Client: My target is an SCP2 sterol-binding domain-containing protein from a Candidatus Jordarchaeia archaeon, possibly just one domain of it.

The target sequence is: MVKFFTLDFFKGLANELNKNPAFQSSMADFKGSMILRAVDKNLSVYFEINNGKLENLKTAEAGDKADYILEGSYDTWVRIGKAELMAREAIMSGAIKLEGSFMTLVSYADGFGVLLGTMAQAPKEF

My starting design, a 94-residue minibinder, is: SSKQFQEDFKKFIEEKNVEKLAEELKETGEKGKKAMAKFLLDEEIFEAFIDALIKSSKEETVKKLLKEFKEGVLKDKENAYTNILNFLHLWVPN

Co-folded model of the target and the binder:
């Protein structure tokens, strides 16, 4: 089992999403870079979503930039990864801090919903 | 709790800056307005969003109109999507 929120975890997630037709169609015209951070554990990932595919996955460094940066505690990410907390509720409550266009993320909620659902089903240990 | 969630979301909207949110919505066009109207069909999200707009408004006539709109949507759930989408078009013209 791969550890949750590691680069290996996100590479496995990308492999599943990159062959998921629902993700590809819902994100077909999306282009953007993302950083996800579990700030208290110093865990991070950078990746790009380009036309329905996740690309260029790497560990994000301090000071790295992206079109969307989402930061929260590891425990918050664990609750999202278990589907115990909806990511949109975490953002709206401030448990996840978002830098970037909120309305653009809402516009692609179906695609991000597939991403989060795939994350919840992915084999992992915490 | 539901009340704590609504207060937190109001702060999120206020911190994002209402004018900046309107600019983001304008950039996403009709797709964004339809997605946002669907997003606002959740009554807790809708109430918190409208309450944040009311709080950020400087004019009492605008506050009153937003309060009446809020009540009207909550009382007419059958037409909520259409009424919210029409509001978004008035708030952020194409």
């Amino acid at each position: 089992m791969v550890k949750f929120f590691t680069l290996d975890f996100f590479k496995g997630l990308a492999n599943e999403l990159n062959k998921n037709p629902a993700f590809q169609s819902s994100m077909a015209d999306f282009k953007g870079s993302m950083i996800l951070r579990a700030v208290d554990k110093n865990l991070s990932v950078y990746f790009e979503i380009n036309n329905g595919k996740l690309e260029n996955l790497k560990t994000a460094e301090a000071g790295d930039k992206a079109d969307y940066i989402l930061e929260g505690s590891y425990d918050t990410w664990v609750r999202i990864g278990k589907a115990e907390l909806m990511a949109r509720e975490a953002i709206m409550s401030g448990a996840i801090k978002l830098e970037g266009s909120f309305m653009t993320l809402v516009s692609y909620a179906d695609g991000f919903g597939v991403l989060l659902g795939t994350m919840a089903q992915a084999p992992k240990e915490f | 709790s539901s009340k704590q969630f609504q207060e937190d979301f109001k702060k999120f909207i206020e911190e994002k800056n209402v004018e900046k949110l309107a600019e983001e919505l304008k950039e996403t066009g009709e797709k964004g307005k339809k997605a946002m109207a669907k997003f606002l069909l959740d009554e807790e999200i809708f109430e918190a969003f409208i309450d944040a707009l009311i709080k950020s408004s400087k004019e009492e006539t605008v506050k009153k109109l937003l309060k009446e709109f809020k009540e009207g949507v909550l009382k007419d759930k059958e037409n909520a999507y259409t009424n919210i989408l029409n509001f978004l078009h008035l708030w952020v013209p194409n």

Where does it sit?

Consultant: On a mostly helical patch with a hydrophobic center formed by target Ile91, Met92, Phe102, Met103 and Val106. Target loop residues Asp29, Gly100 and Ser101 border it. Every structure, and every gain, loss or tie in affinity, is a computational estimate rather than a measurement. Each design is made from and compared with the incumbent, the best so far, and only improvements carry forward.

Client: How does Leu21Phe compare with the starting design in affinity?

Consultant: It is predicted to fall far short. Binder Leu21, in helix 2, rests against target Phe102 and Met103, whereas the new design has no reliable placement. A rigid ring may be too bulky for that space.

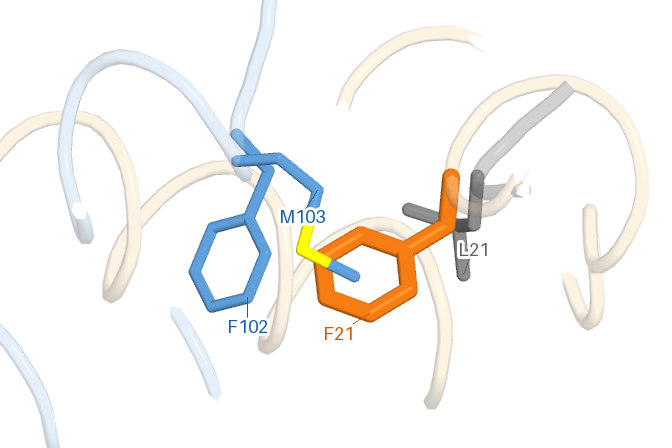
Leu21Phe beside target Phe102 and Met103, with the old side chain gray, the new one orange and target residues blue. Throughout, dashed lines are the polar contacts of just the one model drawn; some don't hold up in repeat predictions, and the text doesn't count them.

Client: What happens to affinity with Glu24Asp and Lys31Gln?

Consultant: Predicted affinity falls sharply. Binder Glu24, in helix 2, hydrogen-bonds to the backbone of target Phe102 and Met103, while binder Lys31, in helix 3, forms a salt bridge with target Asp29. Afterward, no dependable pose emerges. Aspartate may be too short and glutamine lacks the charge, but their effects cannot be separated.

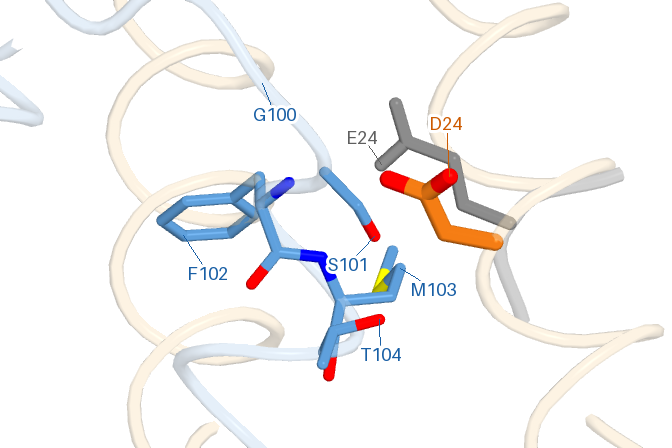
Glu24Asp with the target stretch from Gly100 to Thr104.

Client: Does Glu19Lys weaken or strengthen the association?

Consultant: It weakens it greatly in the prediction. Binder Glu19, in helix 2, has no lasting target contact, yet reversing its charge leaves the pose uncertain. The contacts do not explain this result.

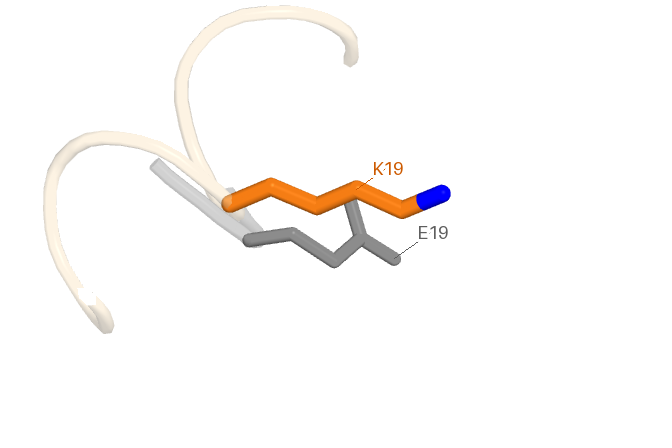
Glu19Lys, with no target residue near enough to be drawn.

Client: How does Lys16Gly compare with the incumbent?

Consultant: Its computed affinity is far lower. Binder Lys16, at the end of helix 1, hydrogen-bonds to the backbone of target Gly100. Glycine has no side chain to reach that loop and can loosen a helix, which may be why this design cannot be placed with confidence.

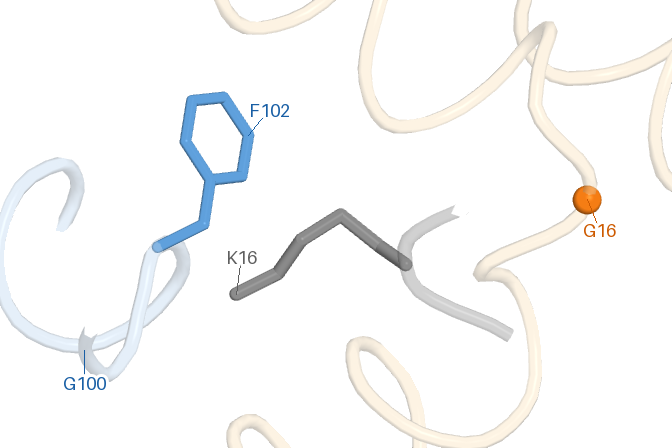
Lys16Gly beside target Gly100 and Phe102.

Client: What do Lys16Pro and Ala35Ser do to affinity?

Consultant: It is expected to fall. Binder Lys16 reaches target Gly100, and binder Ala35, in helix 3, lies against target Val106 and Ser107. With both replaced, the pose is unclear. Proline may disturb the helix, and serine brings a hydroxyl to a partly nonpolar contact, so either could contribute.

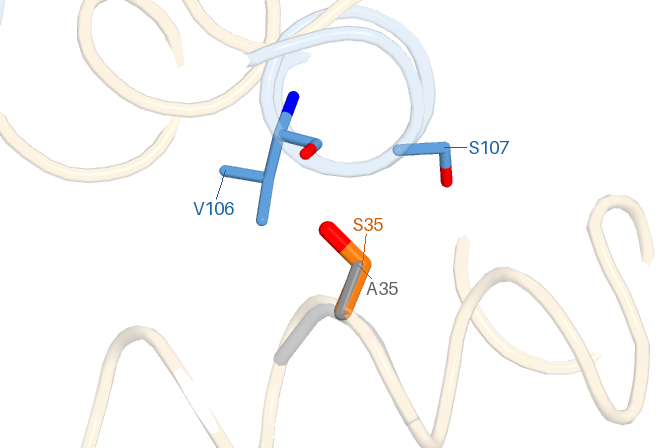
Ala35Ser beside target Val106 and Ser107.

Client: Does Phe39Met weaken or strengthen binding?

Consultant: It strengthens predicted binding and becomes the incumbent. Binder Phe39, in helix 3, touches target Met92, Phe102 and Val106. Methionine keeps target Met92 and Val106 and trades Phe102 for Arg88, while binder Lys31 gains target Ser107. A slimmer, flexible chain probably follows this surface better than a ring.

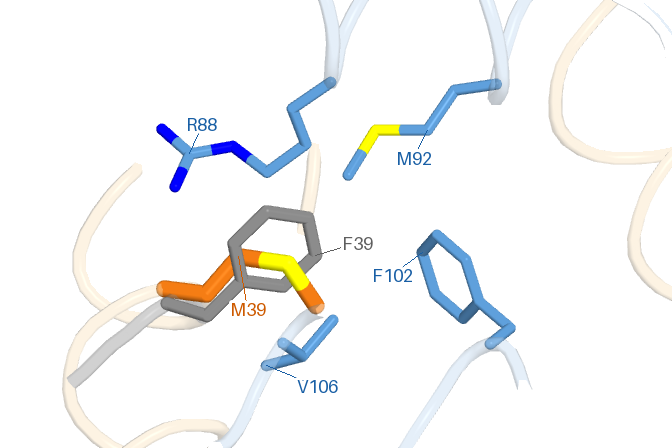
Phe39Met among target Arg88, Met92, Phe102 and Val106.

Client: How does Met36Phe measure up to that incumbent?

Consultant: It is predicted to outperform it, and carries forward. Both side chains reach from helix 3 to target Met103, but the ring may cover it more fully. Nearby, binder Met39 picks up target Phe102 and releases Arg88.

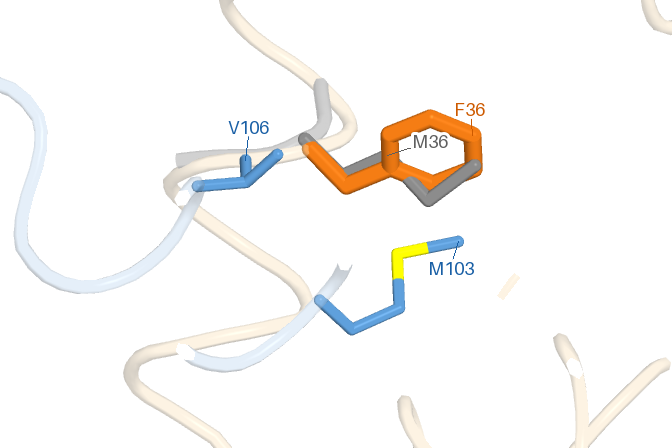
Met36Phe beside target Met103 and Val106.

Client: What happens when Phe5Lys is introduced?

Consultant: Modelled affinity falls. Binder Phe5, in helix 1, lies against target Glu89 and Met92. Lysine makes no persistent contact, even with that glutamate, and the binder sits differently. This suggests that nonpolar packing matters more here than a possible charge pair.

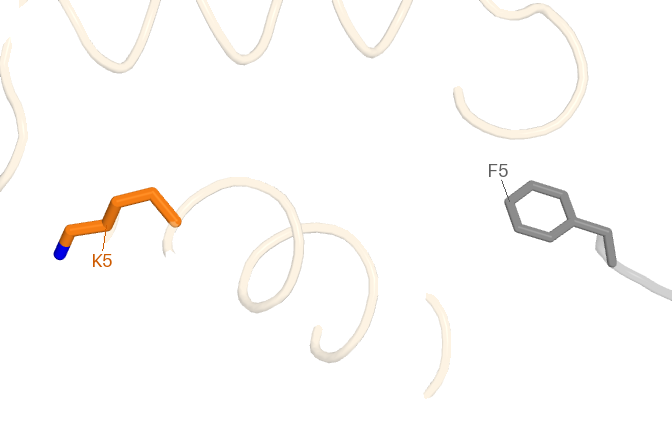
Phe5Lys in close-up.

Client: Do Lys16Arg and Asn17Gly weaken or strengthen the association?

Consultant: They strengthen it in the model, and both join the incumbent. Binder Arg16 keeps the hydrogen bond to target Gly100, adds one to the backbone of target Leu98 and leans on target Phe102. Binder Met39 also regains target Arg88. Arginine's broad, flat tip plausibly suits backbone oxygens beside a ring. Binder position 17 makes no steady contact before or after, but glycine may help its loop turn, so neither change earns sole credit.

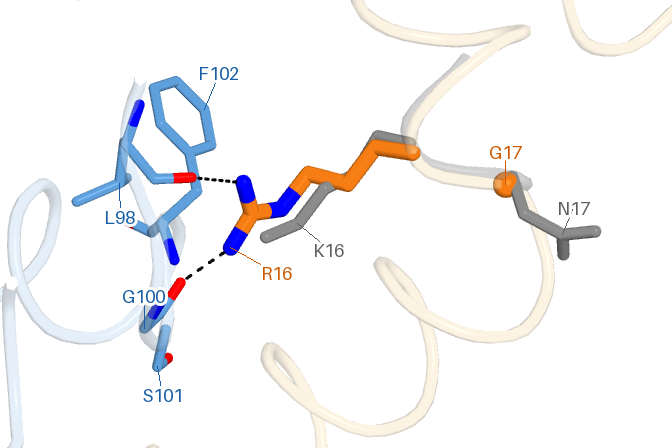
Lys16Arg and Asn17Gly with target Leu98, Gly100, Ser101 and Phe102.

Client: How does Arg16Gly with Phe36Leu compare?

Consultant: It falls far short in predicted affinity. Binder Gly16 loses all of arginine's contacts, although binder Leu36 still meets target Met103. The pose shifts, parting binder Phe12, Leu21 and Thr28 from target Ile91, Phe102 and Ser107, respectively. The missing arginine is a likely cause, given Lys16Gly, but the leucine may contribute.

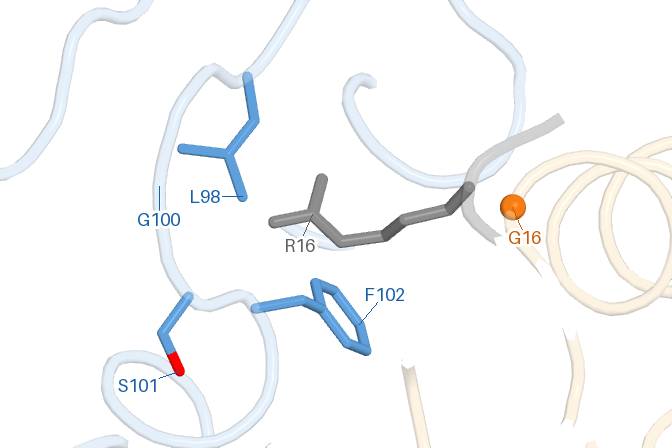
Arg16Gly with target Leu98, Gly100, Ser101 and Phe102.

Client: What becomes of affinity with Phe12Trp and Phe36Val?

Consultant: Computed affinity drops steeply. Binder Phe12, in helix 1, nestles among target Ile91, Met92 and Phe102, and binder Phe36 covers target Met103. The new design has no trustworthy pose. Tryptophan could crowd one spot, or valine underfill the other.

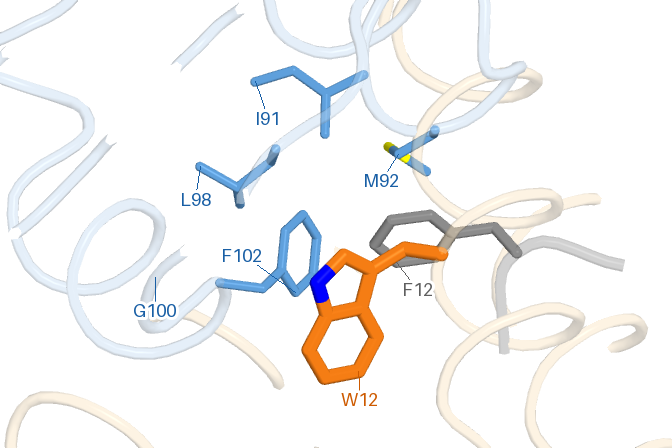
Phe12Trp with target residues including Ile91, Met92 and Phe102.

Client: Does Met39Trp weaken or strengthen binding?

Consultant: It is predicted to weaken it. Tryptophan keeps methionine's contacts with target Arg88, Met92, Phe102 and Val106, and adds target Ala109. Touching more need not mean fitting better: methionine beats both rings tried here, which suggests that flexibility counts for more than bulk.

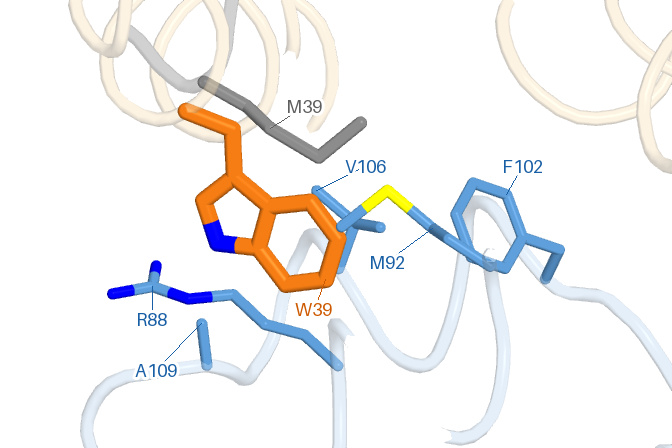
Met39Trp among target Arg88, Met92, Phe102, Val106 and Ala109.

Client: How does Leu21Met stand against the incumbent?

Consultant: It matches it closely in predicted affinity, so leucine stays. Both side chains contact target Phe102 and Met103. Methionine is nonpolar and similar in size, and can presumably adapt to a space that phenylalanine fits poorly.

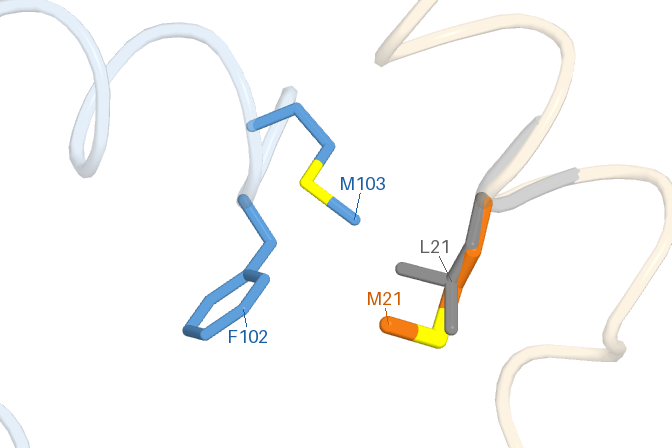
Leu21Met beside target Phe102 and Met103.

Client: What happens to affinity with Leu21Asn?

Consultant: It falls heavily in the prediction. Leucine's packing against target Phe102 and Met103 gives way to an unresolved pose. Asparagine has a roughly similar shape, but burying its polar amide against those side chains is probably costly.

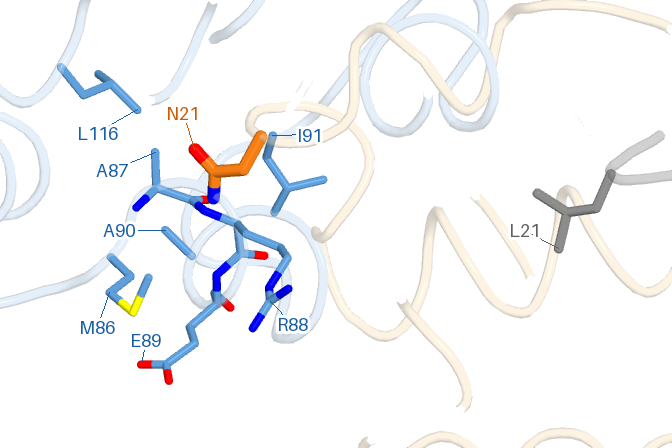
Leu21Asn, with target Met86 through Ile91 and Leu116 drawn.

Client: Do Leu21Lys and Lys31Asn weaken or strengthen the association?

Consultant: They are expected to weaken it greatly. The binder adopts another pose, in which position 21 has left target Phe102 and Met103, and position 31 has left target Asp29, Ser107 and Tyr108. A charge at the hydrophobic center and a missing salt bridge could both matter.

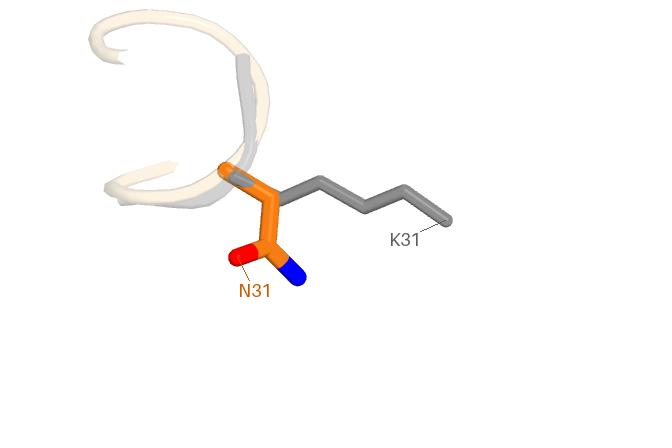
Lys31Asn in close-up.

Client: How does Arg16Glu compare in affinity?

Consultant: It is modelled as far weaker than the incumbent. Binder Arg16 hydrogen-bonds to the backbone of target Leu98 and Gly100, while the glutamate design has no convincing placement. A carboxylate cannot donate hydrogen bonds to backbone oxygens and may be repelled by them.

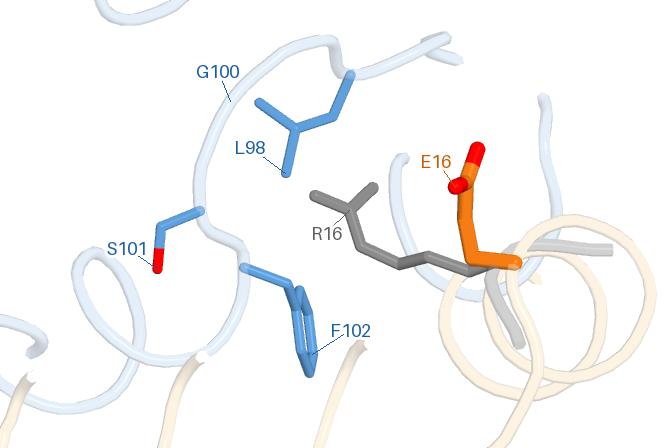
Arg16Glu with target Leu98, Gly100, Ser101 and Phe102.

Client: What does Leu25Gly do to affinity?

Consultant: Predicted affinity falls a long way. Binder Leu25, in helix 2, presses on target Met103, which glycine only grazes. Binder Leu21, Thr28 and Met39 also lose target Met103, Ser107 and Arg88, respectively. A cavity and a less stable helix could explain why the losses spread.

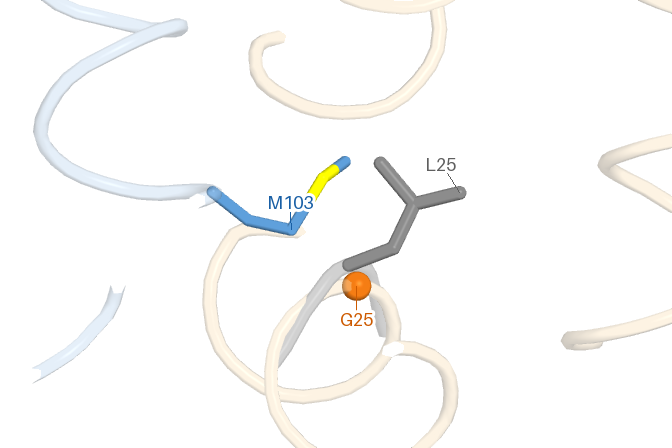
Leu25Gly beside target Met103.

Client: Do Arg16Met and Phe36His weaken or strengthen binding?

Consultant: They weaken computed binding severely, and no clear pose remains. Methionine cannot reproduce arginine's hydrogen bonds to target Leu98 and Gly100, and histidine is a more polar partner than phenylalanine for target Met103. Either or both may be responsible.

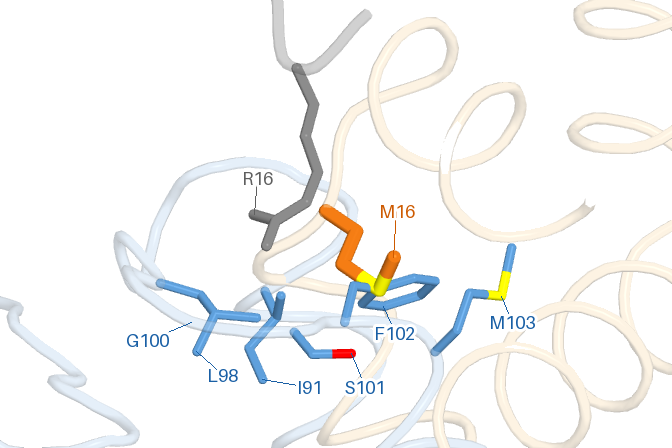
Arg16Met with target residues including Leu98, Gly100 and Phe102.

Client: How does Asp8His with Lys31Met compare with the incumbent?

Consultant: It is predicted to fall short. Binder position 8, in helix 1, touches target Ser93 either way. Binder Met31 keeps target Ser107 and Tyr108 but loses the salt bridge to target Asp29, and binder Met39 slips off target Arg88. The lost charge pair is a plausible cause, though it is not isolated from the histidine.

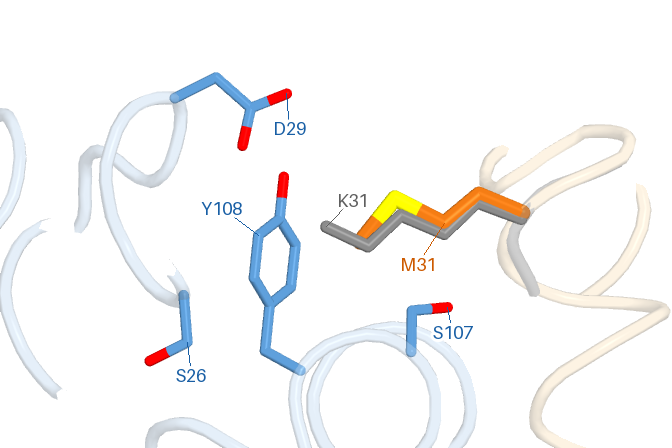
Lys31Met with target Ser26, Asp29, Ser107 and Tyr108.

Client: Which design is best overall?

Consultant: The one carrying Lys16Arg, Asn17Gly, Met36Phe and Phe39Met. It is predicted to bind far better than the start, with a confidently modelled interface.

Its sequence is: SSKQFQEDFKKFIEERGVEKLAEELKETGEKGKKAFAKMLLDEEIFEAFIDALIKSSKEETVKKLLKEFKEGVLKDKENAYTNILNFLHLWVPN

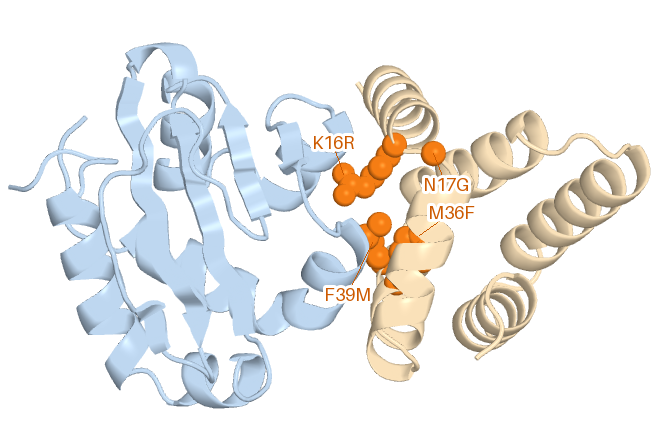
The final complex, with the target pale blue, the binder pale orange and side chains that differ from the start as orange spheres.

Client: What does this target want from a binder?

Consultant: The predictions favor a well-fitted hydrophobic face. Binder Phe5, Phe9 and Phe12 gather around target Met92, joined by binder Ile45, while binder Leu21, Leu25, Thr28 and Phe36 surround target Met103. Size preferences are local: the binder does best with leucine or methionine at 21, phenylalanine at 36, and flexible methionine rather than a ring at 39.

Around that face, they favor long polar side chains with specific partners. Binder Arg16, alongside Gly17, reaches the backbone of target Leu98 and Gly100. Binder Glu24 meets the backbone of target Phe102 and Met103, and binder Lys31 pairs with target Asp29, although support for these last two comes only from combined changes.

On the binder, the predictions argue against glycine at 16 or 25, glutamate at 16, phenylalanine or a polar residue at 21, and lysine at 5. They also disfavor lysine at 19, even though that position has no steady contact with the target.